# Designing a minibinder against an HD phosphohydrolase

The target is a metal-dependent HD superfamily phosphohydrolase from Flavobacteriales.

Target sequence: MDLNFIFSDLISKYSNNEKLILDYWKEIEKNYSQKSRKYHNLSHLENMILELENVKKEISDYNVMLFSVFYHDIIYKATAKDNEEKSAEIAKTRLEKLNISDDRISKIYNQILATKSHKRSDDSDTNFLLDADLAILGKDWKVYENYIHQIRKEYAIYPDFLYNSGRKKALTHFLEFDEIFKTNYFKEKYEKIARENIQKEISML

Starting binder sequence: MTITYYFEGDELNFSFDDDEEAGEISPRSKYYIVEQDDDEDLSFTEEELREAAQNLYDYLFNGEDLEFF

All structures and binding effects here are computed predictions, and none is measured in an experiment.

## 1. Binder positions 43, 48 and 69

What happens if the binder's Ser43 goes to Ala, Glu48 to Asp and Phe69 to Arg? Loop residue Ser43 has no stable contact, and Glu48 in helix 2 grazes target Thr79 and Ile157. The terminal Phe69 packs against target His118, Leu134, Leu137, Tyr147 and Phe174.

Result: Predicted binding is essentially unchanged, so the parent sequence stays. Asp48 forms a salt bridge with target Lys77, while Arg69 keeps only the Phe174 packing and makes a backbone hydrogen bond to target Arg167. Gains and losses may cancel.

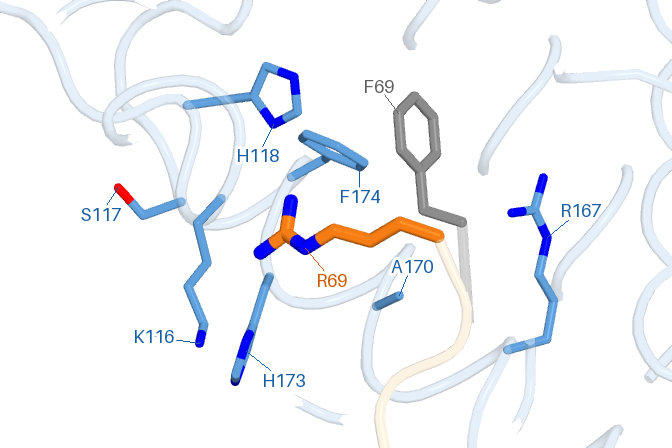
Phe69 to Arg near target His118, Arg167 and Phe174, with the old side chain gray, the new one orange and target residues blue. In every panel, a dashed line is a polar contact in that particular model; the discussion ignores those that don't recur across predictions.

## 2. Binder positions 34, 47 and 49

How does the binder respond to Val34 to Leu, Glu47 to Val and Leu49 to Phe? Val34 in strand 3 rests on target Tyr158 and Pro159. In helix 2, Glu47 pairs with target Lys77 and Leu49 touches target Ile157.

Result: This mutant is predicted to impair binding and is dropped. Leu34 and Phe49 both meet Ile157, and Val47 only brushes Lys77. Losing the salt bridge or the Tyr158 and Pro159 packing could be responsible.

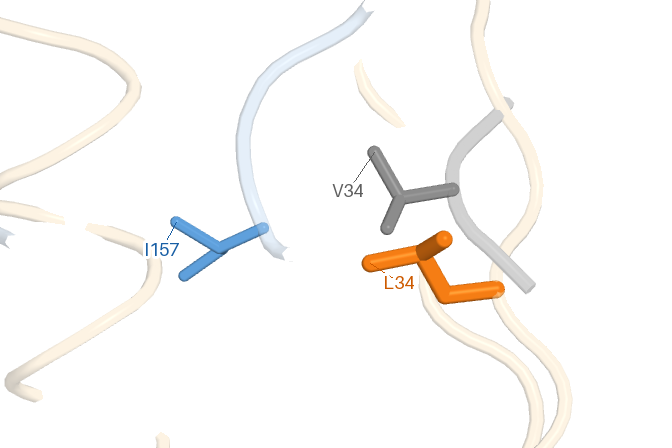
Val34 to Leu beside target Ile157, with the old binder overlaid on the new pose.

## 3. Binder positions 47, 51, 55 and 69

What about Glu47 to Val, Glu51 to Asp, Asn55 to Tyr and Phe69 to Trp? Along helix 2, both glutamates pair with target Lys77, Glu51 and Asn55 hydrogen-bond to target Thr79, and Asn55 also bonds to target Tyr158. Phe69 occupies its largely hydrophobic site.

Result: These replacements are predicted to impair binding severely and are discarded. No reliable pose emerges, so any explanation is tentative, but three members of one polar network have changed at once.

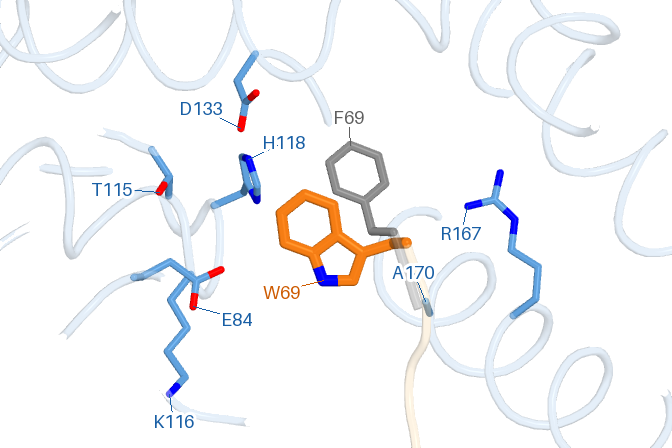
Phe69 to Trp, with target residues including Lys116, His118 and Arg167.

## 4. Binder positions 41, 52 and 67

Consider Asp41 to Thr, Ala52 to Ile and Glu67 to Tyr. In the loops, Asp41 grazes target Lys35 and Glu67 lies against target Lys169 and Ala170. Ala52 in helix 2 contacts target Ile157 and Tyr158. What would you expect?

Result: The mutant is predicted to impair binding greatly and is set aside. Its placement is uncertain. Branched isoleucine might crowd the space that alanine fits, though nothing isolates that replacement.

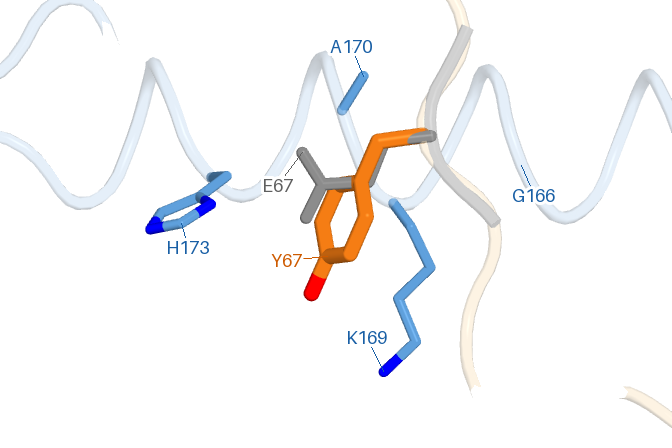
Glu67 to Tyr near target Gly166, Lys169, Ala170 and His173.

## 5. Binder positions 5, 39 and 44

What follows from Tyr5 to Asp, Asp39 to Phe and Phe44 to Tyr? Tyr5 in strand 1 lightly touches target Ile157. Of the loop residues, Asp39 has no stable partner and Phe44 covers target Ala156 and Ile157.

Result: The set is predicted to impair binding, and the parent sequence stands. Tyr44 hydrogen-bonds to the Ile157 backbone but leaves Ala156, which Phe39 only grazes. Asp5 makes no lasting contact, and binder Val34 loses target Pro159. One hydrogen bond may not repay the lost nonpolar packing.

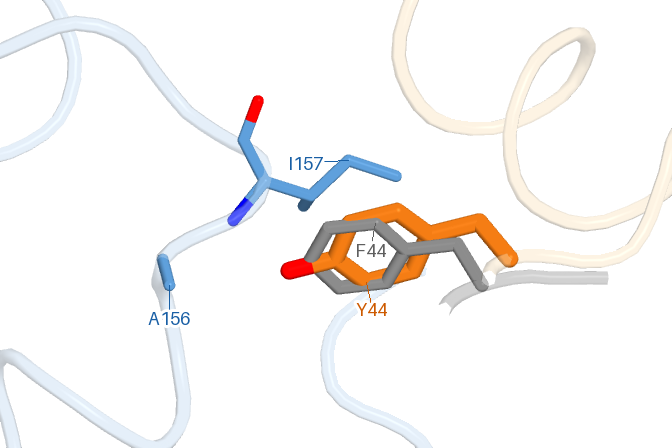
Phe44 to Tyr beside target Ala156 and Ile157.

## 6. Binder positions 34, 39, 66 and 68

Now take Val34 to Asp, Asp39 to Glu, Leu66 to Val and Phe68 to Tyr. Val34 rests on target Tyr158 and Pro159, and Asp39 is free. In the tail, Leu66 touches target Leu162. Phe68 nestles among target Tyr155, Tyr158, Tyr163 and Gly166, its backbone bonding to Gly166 and Arg167. How does this mutant fare?

Result: It is predicted to impair binding and is not kept. Asp34 and Glu39 find no steady partner, Val66 leaves Leu162, and Tyr68 keeps its packing but loses the Gly166 bond. Reduced hydrophobic contact is a plausible cause.

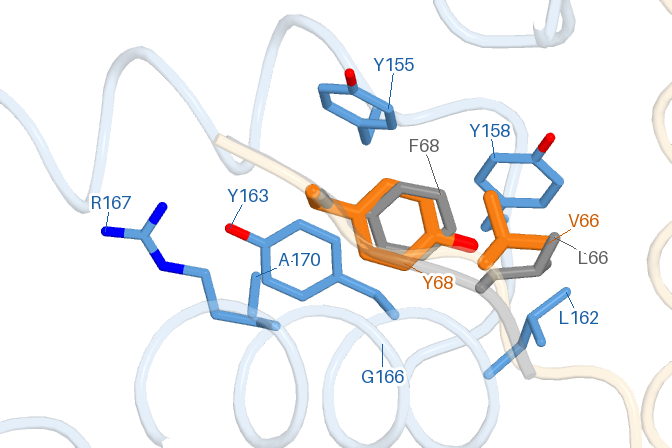
Phe68 to Tyr and Leu66 to Val near target Tyr155, Tyr158, Leu162, Tyr163 and Gly166.

## 7. Binder positions 40, 43, 48 and 49

What do Glu40 to Asp, Ser43 to Ala, Glu48 to Asp and Leu49 to Ile do together? The two loop residues lack stable contacts. Glu48 skims target Thr79 and Ile157, and Leu49 packs against Ile157.

Result: The combination is predicted to improve binding and becomes the parent sequence. Asp48 pairs with target Lys77, and binder Val34 gains Ile157 as Ile49 eases away from it. The salt bridge may help, although it also appears in mutant 1 without a net gain.

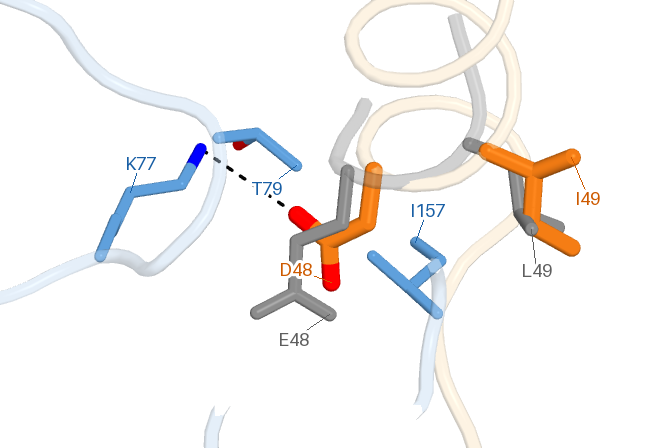
Glu48 to Asp and Leu49 to Ile near target Lys77, Thr79 and Ile157.

## 8. Binder positions 9, 34 and 62

Loop residues Gly9 and Asn62 have no steady target contact, while Val34 now sits on target Ile157 and Pro159. What comes of Gly9 to Asp, Val34 to Arg and Asn62 to Gly?

Result: The mutant is predicted to impair binding and is left behind. None of the new residues holds the target. Binder Tyr5 also loses a hydrogen bond to Ile157, and binder Tyr32 leaves target Phe161. This patch seems to suit compact, nonpolar valine better than a long, charged side chain.

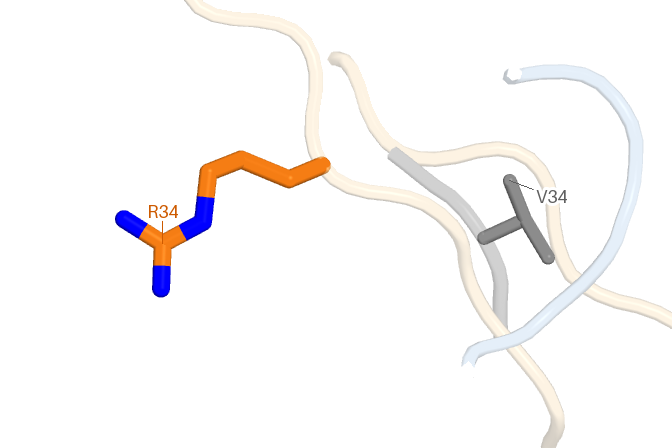
Val34 to Arg, with the old binder overlaid on the new pose and no target residue close enough to draw.

## 9. Binder positions 36, 66 and 69

What is the effect of Gln36 to Ile, Leu66 to Glu and Phe69 to Arg? Gln36 in strand 3 has no stable partner, Leu66 touches target Leu162, and Phe69 still lies among target His118, Leu134, Leu137, Tyr147 and Phe174.

Result: All three are carried forward, since together they are predicted to improve binding. Ile36 packs on target Ala156. Glu66 keeps Leu162 and takes over binder Glu64's salt bridge to target Lys81, while Arg69 behaves as in mutant 1. Binder Asp40 now pairs with target Lys38, and Ala43 meets target Lys35 and Ser36. This broader contact may explain the gain.

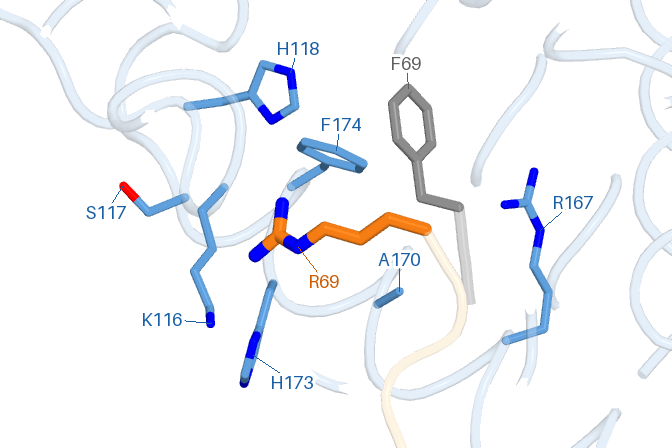
Phe69 to Arg near target His118, Arg167 and Phe174.

## 10. Binder positions 11, 14 and 58

Glu11 and Phe14 in strand 2 and Asp58 in helix 2 have no lasting target contacts. What happens with Glu11 to Gly, Phe14 to Trp and Asp58 to Asn?

Result: Predicted binding stays about level, and the parent sequence is retained. The new residues also stay clear of the target, which probably explains the indifference.

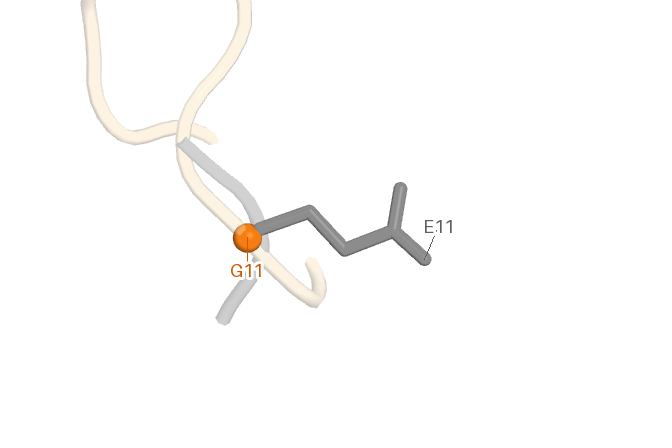
Glu11 to Gly, with no target residue close enough to draw.

## 11. Binder positions 42, 44 and 59

Next come Leu42 to Phe, Phe44 to Asp and Tyr59 to Asp. Loop residue Leu42 grazes target Lys35, and Phe44 covers target Ala156 and Ile157. Tyr59 in helix 2 packs against target Phe161, Leu162 and Ser165 and hydrogen-bonds to Ser165. Which way does the prediction go?

Result: This mutant is predicted to impair binding and is rejected. The pose shifts, with Phe42 reaching target Ser36, Glu154 and Ile157, Asp44 bonding to target Thr79, and Asp59 only brushing target Lys169. Binder Glu51 loses its salt bridge. Small, charged aspartates are probably poor substitutes for rings on nonpolar surfaces.

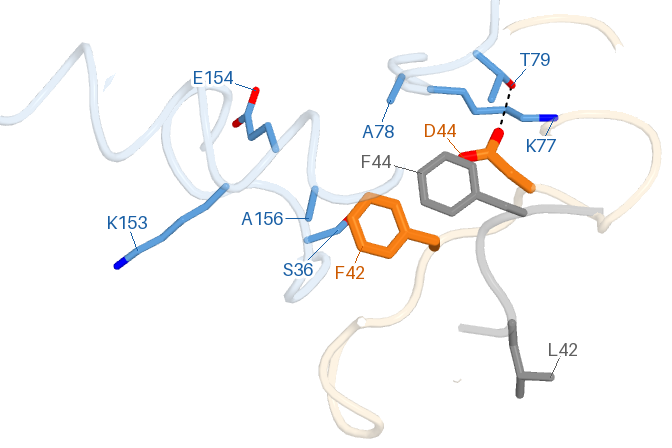
Phe44 to Asp and Leu42 to Phe near target Ser36, Thr79 and Glu154, with the old binder overlaid on the new pose.

## 12. Binder positions 3, 43, 51 and 68

What should we expect from Ile3 to Gln, Ala43 to Arg, Glu51 to Asp and Phe68 to Asn? Ile3 in strand 1 skims target Ile157, and Ala43 touches target Lys35 and Ser36. Glu51 holds target Lys77 and Thr79, and Phe68 fills its tyrosine-lined site.

Result: The replacements are predicted to impair binding sharply, and none is kept. No trustworthy pose is found. Losing the ring at 68, shortening the acid at 51 and placing arginine beside a lysine are all possible causes.

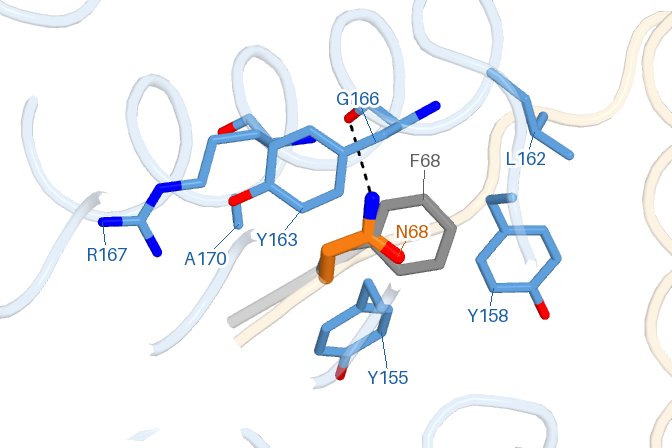
Phe68 to Asn among target Tyr155, Tyr158, Leu162, Tyr163 and Gly166.

## 13. Binder positions 34, 40, 42 and 69

How do Val34 to Thr, Asp40 to Glu, Leu42 to Ile and Arg69 to Lys compare with the parent sequence? Val34 contacts target Ile157 and Pro159, Asp40 pairs with target Lys38, and Leu42 grazes target Lys35. Arg69 touches target Phe174 and bonds through its backbone to target Arg167.

Result: Though conservative, the set is predicted to impair binding greatly and is dropped. Thr34 and Glu40 lose their partners, Ile42 only skims the target, and Lys69 keeps Phe174 but bonds to target Lys116 instead. Binder Tyr32, Ile36 and Ala43 also lose contacts, suggesting that small changes in shape and polarity add up.

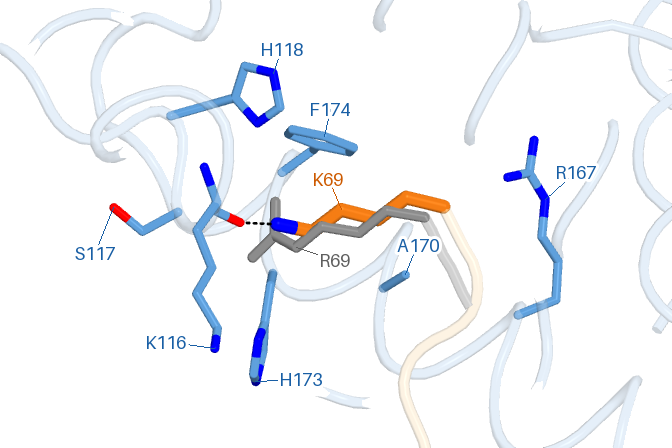
Arg69 to Lys near target Lys116, Arg167 and Phe174.

## 14. Binder positions 43, 48 and 68

Ala43 touches target Lys35 and Ser36, Asp48 pairs with target Lys77, and Phe68 has both ring packing and backbone bonds around target Gly166. What results from Ala43 to Leu, Asp48 to Tyr and Phe68 to Thr?

Result: Here the replacements are predicted to impair binding severely, leaving the parent sequence in place. Leu43 keeps the same neighbors, and Tyr48 trades the salt bridge for packing on target Lys77, Thr79 and Ile157. Thr68 merely grazes target Tyr155 and Ala170, probably because it is too small to fill the site.

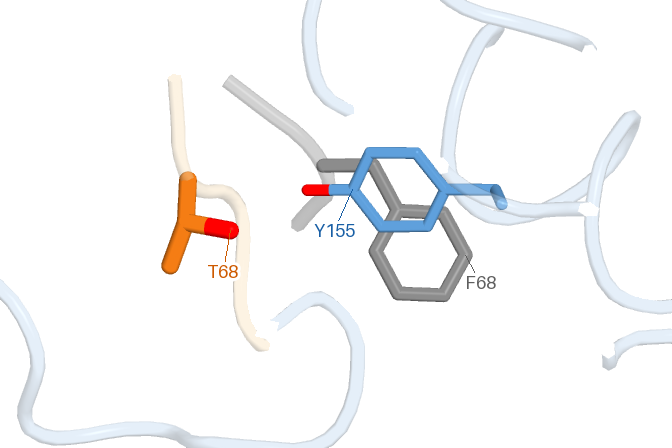
Phe68 to Thr beside target Tyr155, with the old binder overlaid on the new pose.

## 15. Binder positions 14, 42 and 65

What about Phe14 to Trp, Leu42 to Asp and Asp65 to Glu? Phe14 has no steady target contact, Leu42 brushes target Lys35, and tail residue Asp65 pairs with target Lys169.

Result: This mutant is predicted to improve binding and takes over as the parent sequence. Asp42 forms a salt bridge with Lys35, Glu65 preserves the one with Lys169, and binder Val34 gains target Tyr158. Trp14 stays out of contact. The new charge pair is a likely contributor, though it is not tested alone.

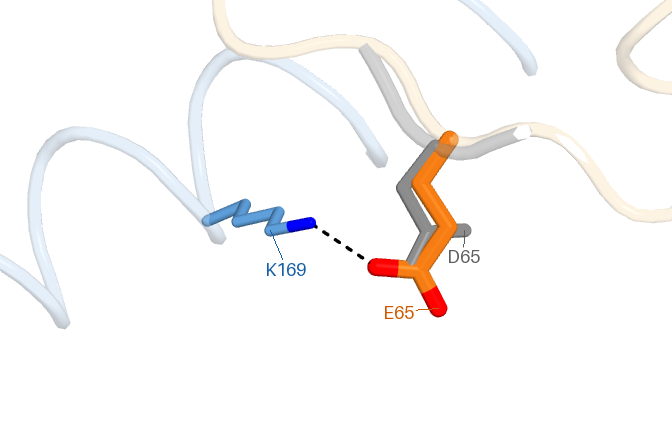
Asp65 to Glu beside target Lys169.

## 16. Binder positions 39, 42 and 60

The backbone of Asp39 now bonds to target Lys35, Asp42 pairs with that lysine, and Leu60 in helix 2 touches target Phe161. Where do Asp39 to Glu, Asp42 to Leu and Leu60 to Met lead?

Result: They are predicted to impair binding substantially and are discarded. Met60 retains Phe161, but Glu39 and Leu42 lose both bonds to Lys35, and binder Val34 and Ile36 give up some packing. The loop's hold on this lysine appears to matter.

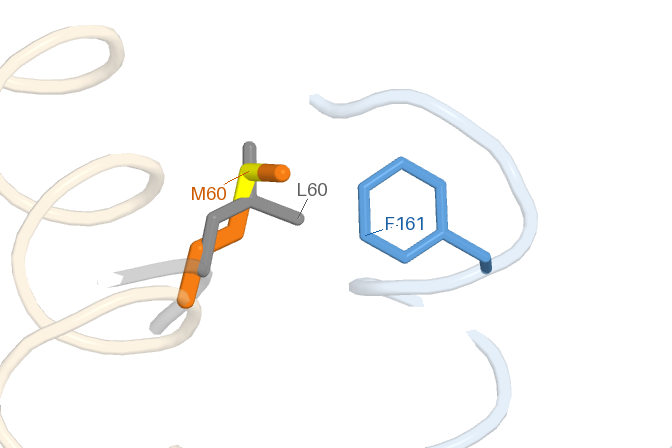
Leu60 to Met beside target Phe161.

## 17. Binder positions 5, 55 and 69

What happens with Tyr5 to Leu, Asn55 to Gln and Arg69 to His? Tyr5 hydrogen-bonds to the backbone of target Ile157, Asn55 bonds to target Thr79 and Tyr158, and Arg69 rests on target Phe174.

Result: The mutant is predicted to impair binding greatly, so it is not adopted. Gln55 keeps its bonds and His69 adds contacts with target Arg167 and Ala170. However, Leu5 has no hydroxyl and loses its contact, while binder Ile36, Asp42 and Ala43 each lose an interaction. That side of the interface may have loosened.

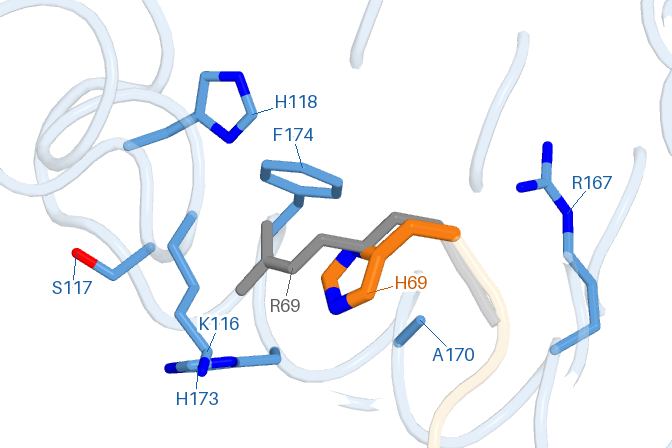
Arg69 to His near target Arg167, Ala170 and Phe174.

## 18. Binder positions 36, 39 and 68

Ile36 packs against target Ala156 and Ile157, Asp39 bonds to target Lys35, and Phe68 sits among the target tyrosines. What do Ile36 to Trp, Asp39 to Tyr and Phe68 to Met bring?

Result: These replacements are predicted to impair binding sharply, and the parent sequence holds. Met68 reproduces the contacts of phenylalanine, but Trp36 and Tyr39 find no stable partners, perhaps because of their bulk. Binder Glu65 also loses its salt bridge.

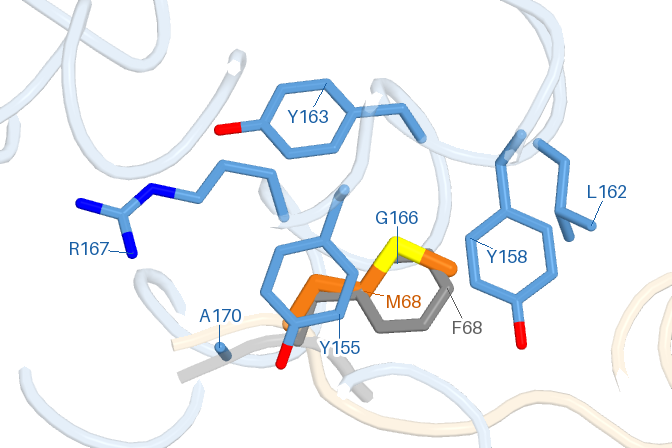
Phe68 to Met among target Tyr155, Tyr158, Leu162, Tyr163 and Gly166.

## What the target wants

The best design is mutant 15, which also carries the replacements of mutants 7 and 9. It is predicted to improve binding greatly over the starting binder, and its interface is modelled with confidence.

Final binder sequence: MTITYYFEGDELNWSFDDDEEAGEISPRSKYYIVEIDDDDDDAFTEEDIREAAQNLYDYLFNGEEEEFR

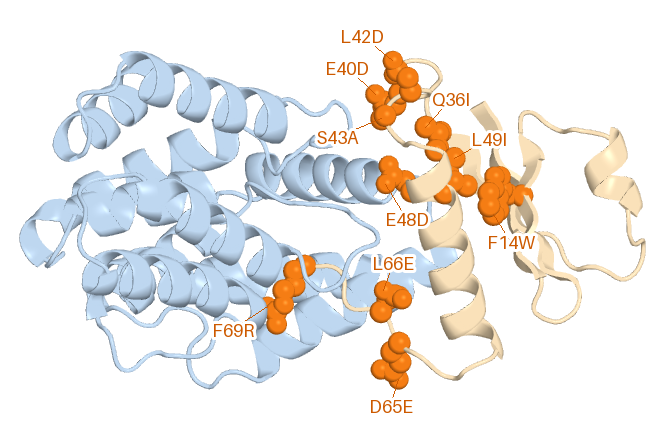
The final complex, with the target pale blue, the binder pale orange and side chains that differ from the start shown as orange spheres.

Because every mutant combines replacements, the preferences at single positions are inferences.

The predictions favor nonpolar cover over target Ala156 to Leu162. Binder Val34, Ile36, Phe44 and a small Ala52 supply it at one end, with Tyr32, Leu56, Tyr59 and Leu60 around target Phe161. They also favor Phe68 in the site lined by target Tyr155, Tyr158 and Tyr163. Position 69 can do without a ring, as Arg69 shows.

Around this core, the predictions favor acids facing the target's lysines: Asp42 for Lys35, Asp40 for Lys38, Asp48 and Glu51 for Lys77, Glu66 for Lys81 and Glu65 for Lys169. Binder Tyr5 and Asn55 add hydrogen bonds to target Ile157, Thr79 and Tyr158.

The predictions argue against charged or polar residues at binder position 34, aspartate at 44 and 59, small polar residues at 68, added bulk at 36 and 52, and shortening Glu51. Even similar side chains deserve caution, since every mutant that alters Val34 or Phe68 is predicted to impair binding.